# Substitutions in a nanobody against a Streptomyces protein

The target is a phosphopantetheine attachment domain protein from Streptomyces: MAETGITESDVRQLLVAVGVSPATAGRDLDRSFEELGMDSLARIEIASRVMERFGVEVEEDLTAQETPAGMRQLVNQRLTEATA

The starting nanobody, numbered sequentially along its chain: QVKLEESGGGLVQAGGSLRLSCAASERPESIPNMAWFRQAPGAEREFVAVIVMAVGGTYYADSVKGRFTISRDNAKVTVYLQMNNLKREDTAVYFCAVRKLVYEGGRKYLEDYWGQGTQVTVSS

Here is the predicted structure of the unmutated complex.
């Protein structure tokens, strides 16, 4: 299948944008946001950037236990949903 | 108030092709994704394809994978749906769906806008 939705690279760019080092963002995307050292403000900022760039709302879903890989999966799922 | 201009529908024989287009009269940064949905008579509206405008990522319904291609015009807020190898079950009204990013009162949120739809009819 040629579809990709948003990619791991897109997710890594979001992590770097909120202050995660490039080295850390280049590693395993299965570590929780808490394990990556992200506080609630960083998670809110990522959710804001997801809305701006991808058109998906995820703020309530990005708990401390959520992972960048899980976020990617959620965003790609929600791209297919009608909100009307 | 997003103004959408849809075009490209029509009558085509099974196995044929059509190309749909949808243009939004908005700034590129205010439209993070655009999609196509369709609704056959007596059925619920179903997702067909979506493209993320900033990065070009796409996603397709299983029923159209390999036959339909969504694409964008990098210079405009315009998306296309190339429909190849059309089947009778592709007959439906196709709707352009646009998500608009809105800033209001220090808050940001998404609004969905729908085109009026364009009929695609696939004959045997």
């Amino acid at each position: 299948m040629a579809e990709t939705g948003i990619t791991e690279s897109d997710v890594r760019q979001l992590l770097v944008a909120v202050g995660v080092s490039p080295a850390t963002a280049g590693r395993d995307l299965d570590r929780s946001f808490e394990e990556l050292g992200m506080d609630s403000l960083a998670r809110i900022e990522i959710a804001s950037r997801v809305m701006e760039r991808f058109g998906v709302e995820v703020e309530e879903d990005l708990t401390a236990q959520e992972t960048p890989a899980g976020m990617r999966q959620l965003v790609n799922q929600r791209l297919t949903e009608a909100t009307a | 108030q997003v103004k959408l201009e849809e075009s490209g529908g029509g009558l085509v024989q099974a196995g044929g092709s059509l190309r749909l287009s949808c243009a939004a009269s908005e700034r590129p940064e205010s439209i993070p994704n655009m999609a196509w949905f369709r609704q056959a008579p007596g059925a619920e509206r179903e997702f067909v394809a979506v493209i993320v405008m900033a990065v070009g990522g796409t996603y397709y319904a299983d029923s159209v994978k390999g036959r339909f291609t969504i694409s964008r015009d990098n210079a405009k807020v315009t998306v296309y749906l190339q429909m190849n190898n059309l089947k009778r079950e592709d007959t439906a009204v196709y709707f352009c769906a646009v998500r608009k990013l809105v800033y209001e009162g220090g808050r940001k949120y998404l609004e969905d806008y729908w085109g009026q739809g364009t009929q695609v009819t696939v004959s045997s």

All structures and binding effects here are computed rather than observed.

1. If I change the binder's Val52 to Ile, Gly57 to Ile and Leu110 to Val, does predicted binding go down? Yes, sharply, and no reliable complex emerges. Val52 in CDR2 originally meets the target's Phe54 and Leu79, Gly57 grazes target Gly5, and Leu110 in CDR3 covers target Met51 and Gly55 through Glu57. No single substitution can be blamed, and the starting design stays.

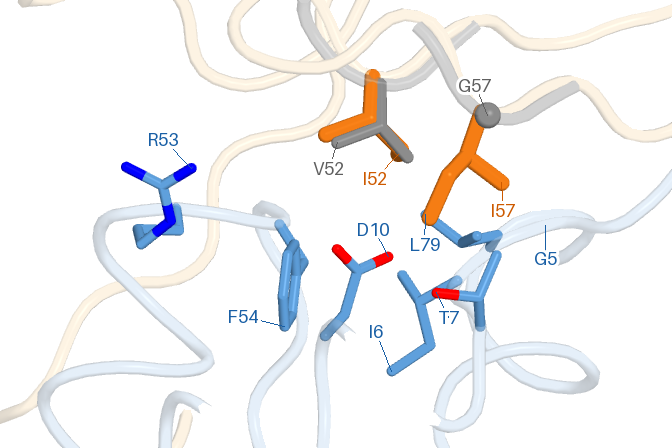
Val52 to Ile and Gly57 to Ile overlaid on the earlier pose near target Gly5, Phe54 and Leu79, with old side chains gray, new ones orange and target residues blue. The close-ups each come from a single predicted structure, whose polar contacts are dashed; some don't hold up in repeat predictions, and the text doesn't count them.

2. Up, down or flat: how does Val50 to Ile affect predicted binding? Down. Both side chains at this CDR2 position rest against the target's Leu79, so the contacts leave the loss unexplained, though the extra carbon may fit poorly. Valine stays.

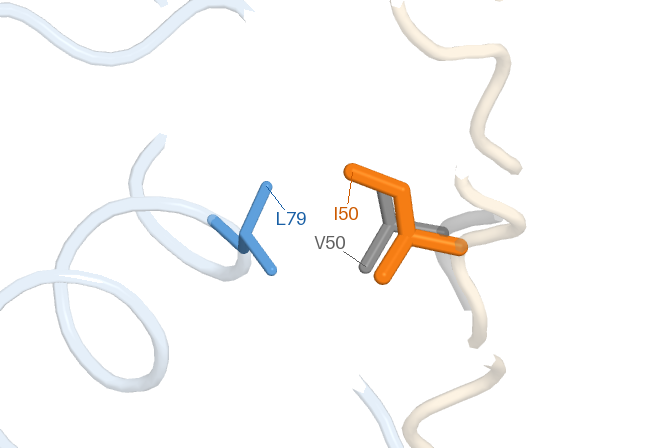
Val50 to Ile beside target Leu79.

3. Following Pro32 to His, Arg99 to His and Tyr109 to Met, how does the binder compare with the best design so far? It is predicted to bind far worse, with no dependable placement. The substitutions remove Pro32 from the target's Phe54 and Gly55, and Tyr109 from the edge of target Met51. Histidine may also be too short to replace Arg99's hydrogen bonds to the target backbone at Gly55 and Glu81. All three are dropped.

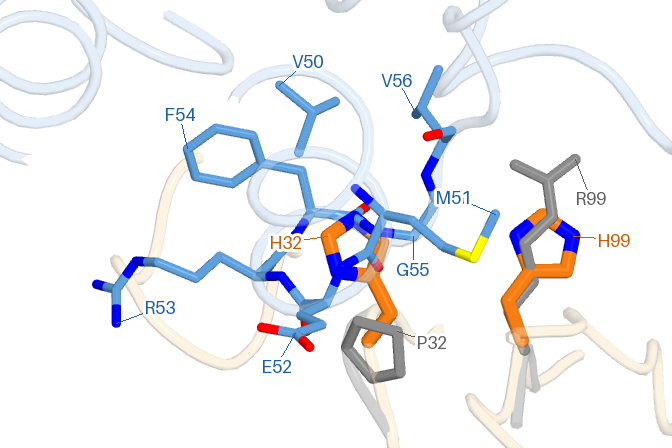
Arg99 to His and Pro32 to His overlaid on the earlier pose near target Phe54 and Gly55.

4. What is the predicted outcome of Tyr103 to Arg, Lys108 to Pro and Asp112 to Thr, all in CDR3? Improved binding, and all three carry forward. Surprisingly, these positions lose hydrogen bonds to the target's Glu52, Ser48 and Thr83 respectively, along with Lys108's salt bridge to Glu52, while Pro108 keeps contact with target Met51. Binder Arg99 also loses its bond to target Gly55. Gains elsewhere may compensate: binder Lys65 and Arg107 form salt bridges with target Glu3 and Glu59, and binder Phe37 reaches target Glu81.

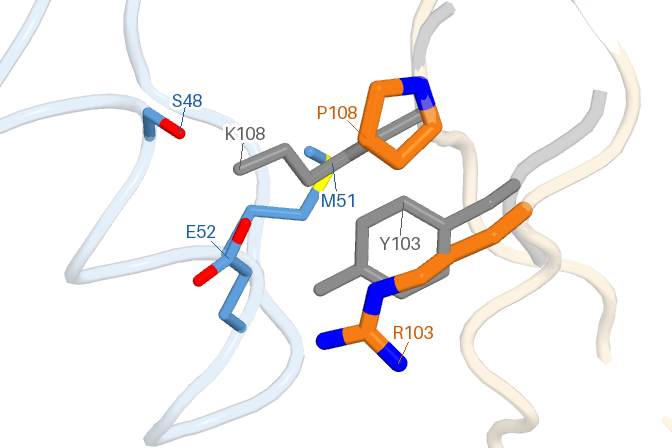
Lys108 to Pro and Tyr103 to Arg beside target Ser48, Met51 and Glu52.

5. Is predicted binding tighter or looser after Val52 to Trp, Thr58 to Val and Tyr59 to Ser? Much looser, with the binder's position unresolved, so none is kept. Tryptophan may crowd the target's Phe54 and Leu79. Valine lacks Thr58's hydroxyl for bonding to target Thr4, and serine lacks the ring that lies against target Glu3 and Thr80. Any of these could matter.

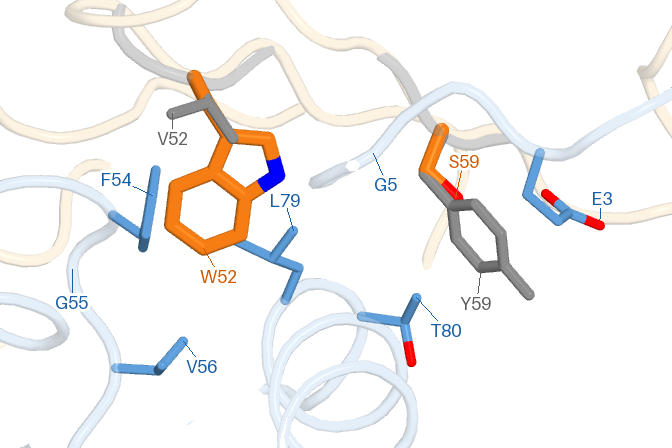
Val52 to Trp and Tyr59 to Ser overlaid on the earlier pose near target Glu3, Phe54, Leu79 and Thr80.

6. If I introduce Pro108 to Leu, does predicted binding go down? Yes, steeply, and the model cannot settle on a complex. Proline touches the target's Met51, which might seem to suit leucine too, so that contact doesn't explain the result. Proline stays.

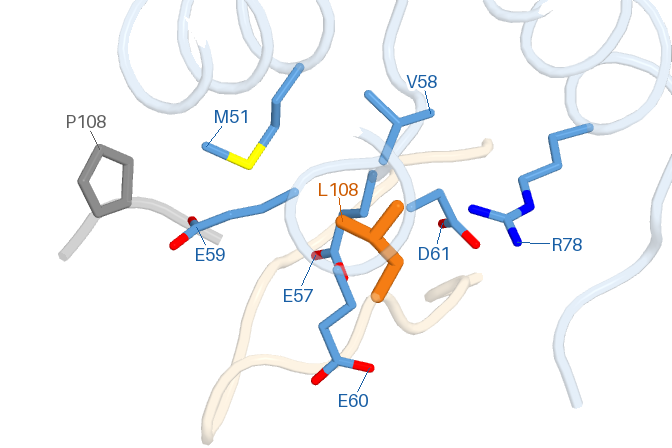
Pro108 to Leu overlaid on the earlier pose near target Met51, Glu57 and Glu59.

7. Does Leu101 to Phe send predicted binding up, down or flat? Flat. Both side chains lie against the target's Met51 and Glu52, suggesting that this CDR3 site accepts a larger nonpolar group without rewarding it. Leucine stays.

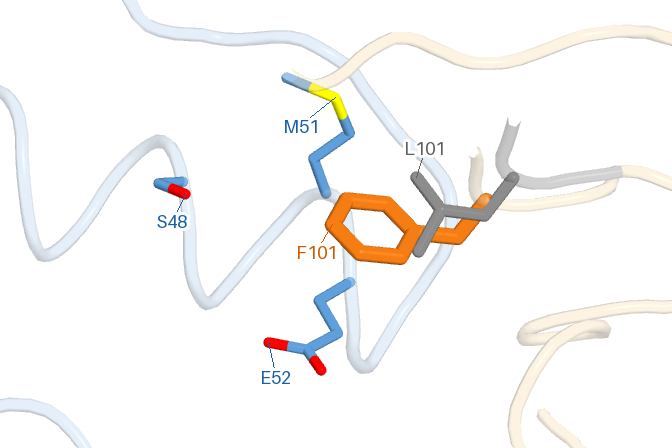
Leu101 to Phe beside target Ser48, Met51 and Glu52.

8. Following Tyr59 to Arg, how does the binder compare with the best design so far? It is expected to bind far worse, and its placement becomes uncertain. Tyrosine presents a broad ring to the target's Glu3 and Thr80. A flexible, charged chain is apparently a poor replacement even near a glutamate, so tyrosine remains.

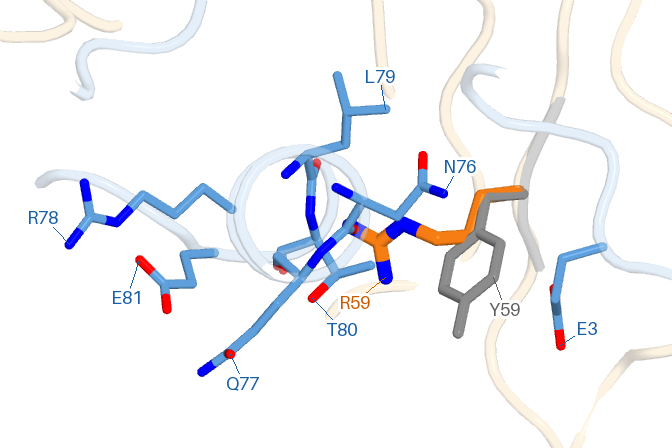
Tyr59 to Arg overlaid on the earlier pose near target Glu3, Asn76 and Thr80.

9. How would you characterise the computed effect of Val52 to Tyr with Arg99 to Asn? Severely impaired binding, without a trustworthy complex. Tyrosine may be too bulky beside the target's Phe54 and Leu79, or asparagine too short to reach the backbone of target Glu81 as Arg99 does. Neither is kept.

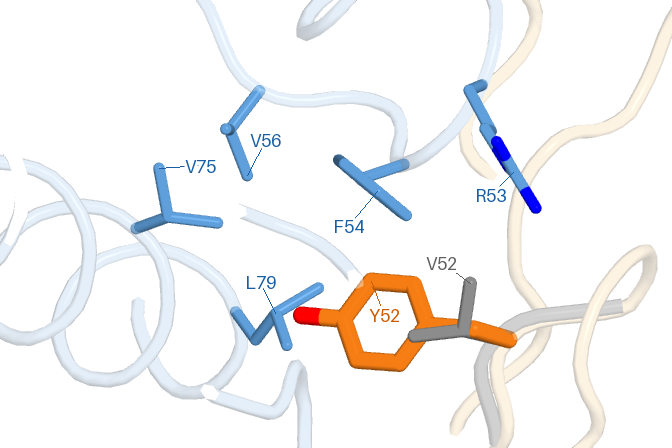
Val52 to Tyr overlaid on the earlier pose near target Phe54, Val56 and Leu79.

10. Tighter or looser predicted binding after Arg107 to Tyr? Far looser, and no clear binding arrangement survives. Neutral tyrosine cannot make this CDR3 arginine's salt bridge to the target's Glu59. That may contribute, although the starting design manages without the bridge. Arginine stays.

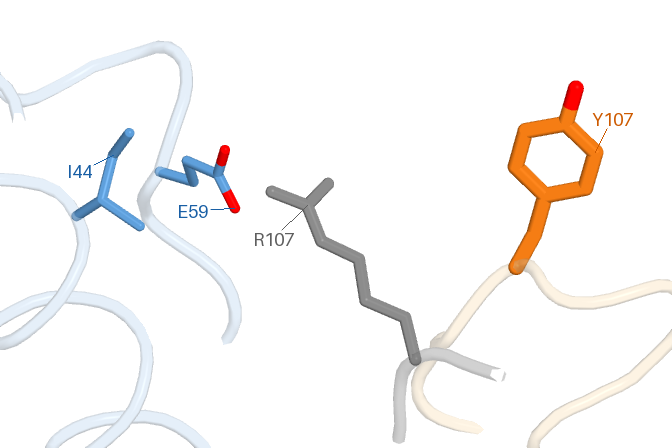
Arg107 to Tyr overlaid on the earlier pose near target Ile44 and Glu59.

11. If I combine Asn33 to Leu, Tyr59 to Arg and Arg107 to His, does predicted binding go down? Yes, heavily, leaving no credible complex to keep. Leucine's side chain cannot reproduce Asn33's hydrogen bonds to the target backbone at Phe54 and Gly55, and mostly neutral histidine is a weak partner for target Glu59. But Tyr59 to Arg is damaging alone in step 8, so the other two cannot be judged.

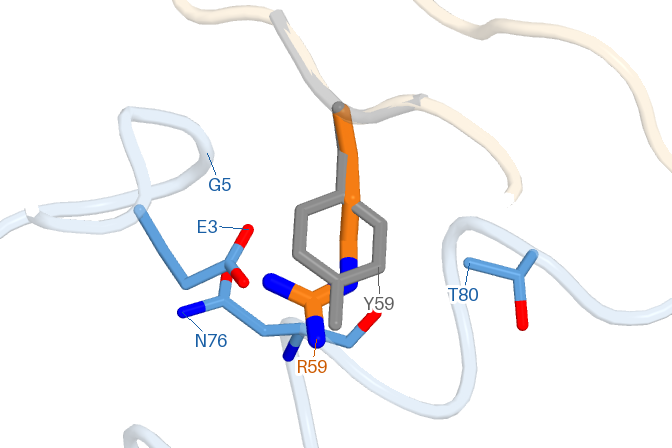
Tyr59 to Arg overlaid on the earlier pose near target Glu3, Gly5, Asn76 and Thr80.

12. Up, down or flat: what do Val52 to Ile and Pro108 to Lys do to predicted binding? Up, and both carry forward. Ile52 keeps the target's Phe54 and Leu79 and adds Gly5 and Ile6, plausibly filling more of a nonpolar patch. The restored Lys108 gives up target Met51 but regains its hydrogen bond to Ser48 and salt bridge to Glu52. Elsewhere, binder Ala54 meets target Arg53, and binder Arg107 loses its bridge. The credit cannot be divided between the two substitutions.

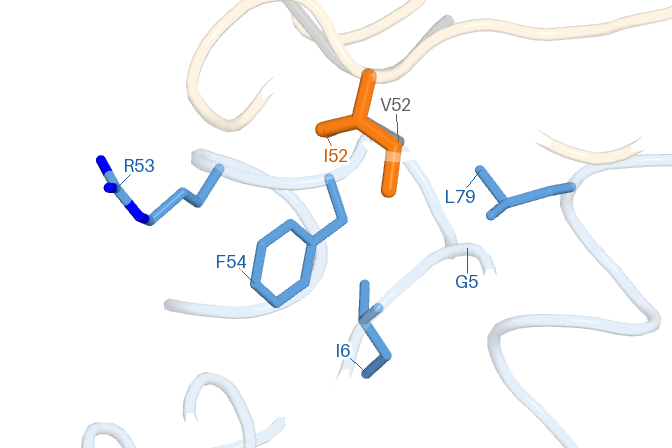
Val52 to Ile beside target Gly5, Ile6, Phe54 and Leu79.

13. Following Asn33 to Ser and Leu110 to Phe, how does the binder compare with the best design so far? Predicted binding is much worse, and the docking is unreliable. Serine may fall short of the target's Phe54 and Gly55 backbone and Leu79, which Asn33 reaches from CDR1. A rigid ring may also fit poorly where Leu110 lies across target Met51 and Gly55 through Glu57. Both are discarded.

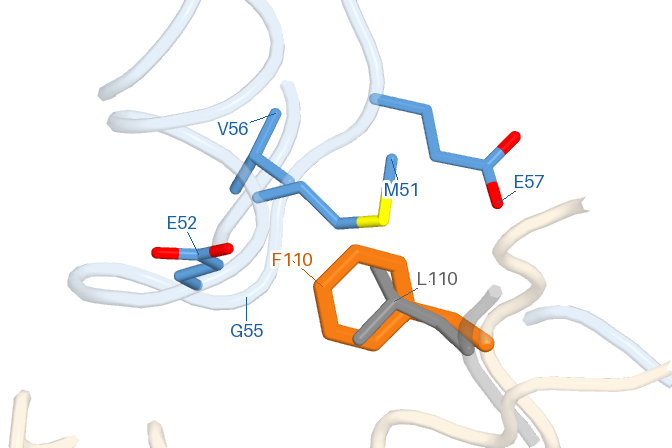
Leu110 to Phe overlaid on the earlier pose near target Met51, Gly55, Val56 and Glu57.

14. What is the modelled outcome of Val50 to Met with Leu101 to Asn? Greatly impaired binding, with no convincing placement. Methionine lengthens the side chain facing the target's Leu79, where isoleucine already does worse, and asparagine puts a polar group against target Met51. Either could be responsible, and neither is kept.

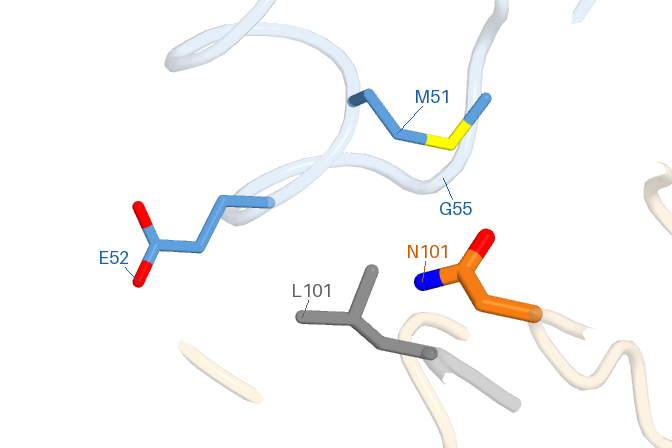
Leu101 to Asn overlaid on the earlier pose near target Met51, Glu52 and Gly55.

15. Is predicted binding tighter or looser after Val55 to Thr? Tighter, so threonine carries forward. In CDR2, valine sits against the target's Phe54, whereas threonine only brushes Asp10, Arg53 and Phe54. A hydroxyl may suit this partly charged edge better than a methyl, though it makes no evident hydrogen bond. Meanwhile, binder Tyr59 gains contact with target Thr4, and binder Lys65 loses its bridge to target Glu3.

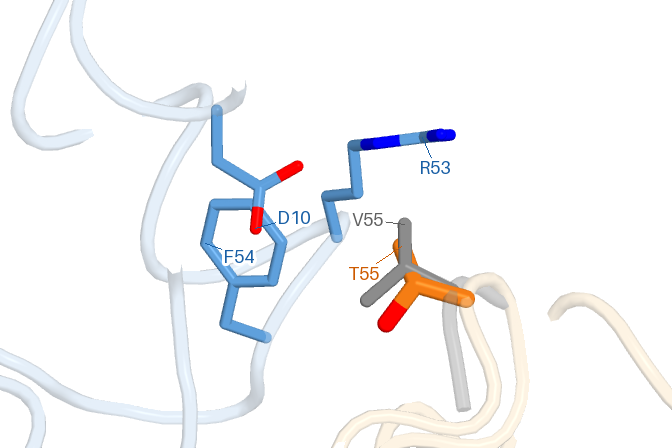
Val55 to Thr beside target Asp10, Arg53 and Phe54.

16. If I introduce Ile52 to Val, Arg103 to Phe and Lys108 to Tyr, does predicted binding go down? Yes, drastically, and the complex becomes doubtful. By now both Arg103 and Lys108 form salt bridges with the target's Glu52, which neutral rings cannot do. Valine may also surrender target Gly5 and Ile6, but earlier designs tolerate it, making the CDR3 pair the likelier cause. None is kept.

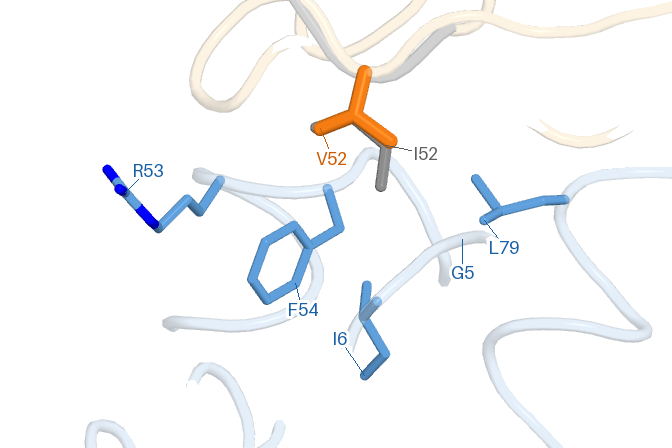
Ile52 to Val overlaid on the earlier pose near target Gly5, Ile6, Phe54 and Leu79.

17. Up, down or flat: where does predicted binding go with Tyr59 to Trp and Leu101 to Ile? Flat. Tryptophan keeps the target's Thr4 and Thr80 and adds Asn76, while isoleucine keeps target Glu52 but loses Met51. The effects may cancel or both be small, and the best design so far stands.

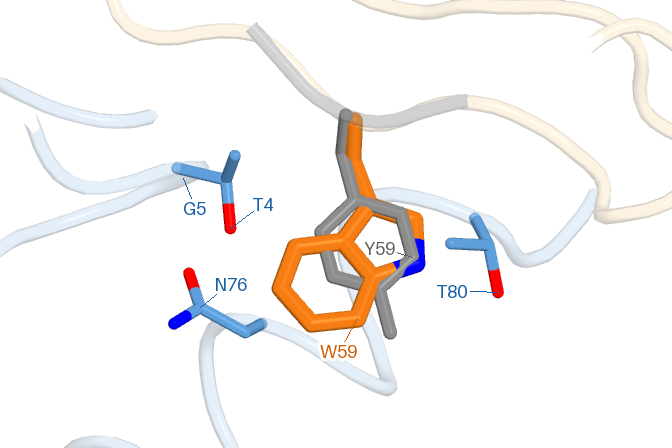
Tyr59 to Trp beside target Thr4, Gly5, Asn76 and Thr80.

The best design overall comes from step 15 and carries Val52 to Ile, Val55 to Thr, Tyr103 to Arg and Asp112 to Thr. It is predicted to bind far better than the starting nanobody, with a confidently modelled interface: QVKLEESGGGLVQAGGSLRLSCAASERPESIPNMAWFRQAPGAEREFVAVIIMATGGTYYADSVKGRFTISRDNAKVTVYLQMNNLKREDTAVYFCAVRKLVREGGRKYLETYWGQGTQVTVSS

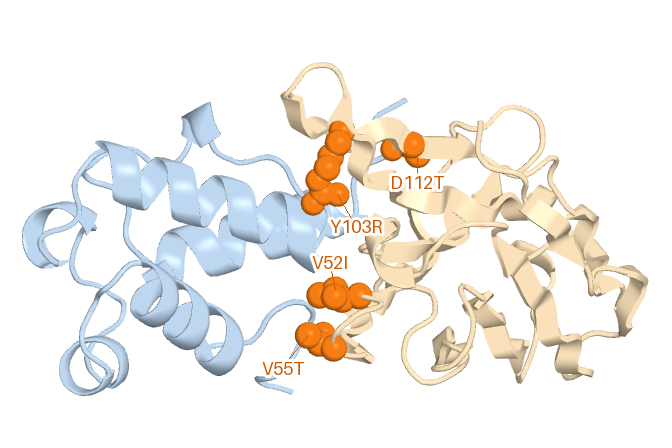
The final complex, with the target pale blue, the binder pale orange and side chains that differ from the start as orange spheres.

What does this target want from a binder? The predictions favor compact nonpolar side chains around its Phe54 and Leu79, supplied by binder Pro32, Val50 and Ile52, with small, polar Thr55 at the edge. They favor an aromatic ring at binder position 59 against target Thr80, and nonpolar cover for target Met51 from binder Leu110 and either Leu or Phe at 101. The binder's framework adds Phe37, Phe47 and Trp114 along target Thr80 through Ala82.

Among polar contacts, the favored design pairs positively charged Arg103 and Lys108 with target Glu52. It also hydrogen-bonds binder Asn33, Thr58 and Arg99 to the target's backbone, and binder Thr112 to target Thr83, though none of these is tested alone.

The clearest binder substitutions to avoid are Ile at 50, Arg at 59, Tyr at 107 and Leu at 108, each predicted to weaken binding by itself. Large rings at 52 and replacements at 33, 99 or 110 also fare badly, but only in combinations, so those warnings are less certain.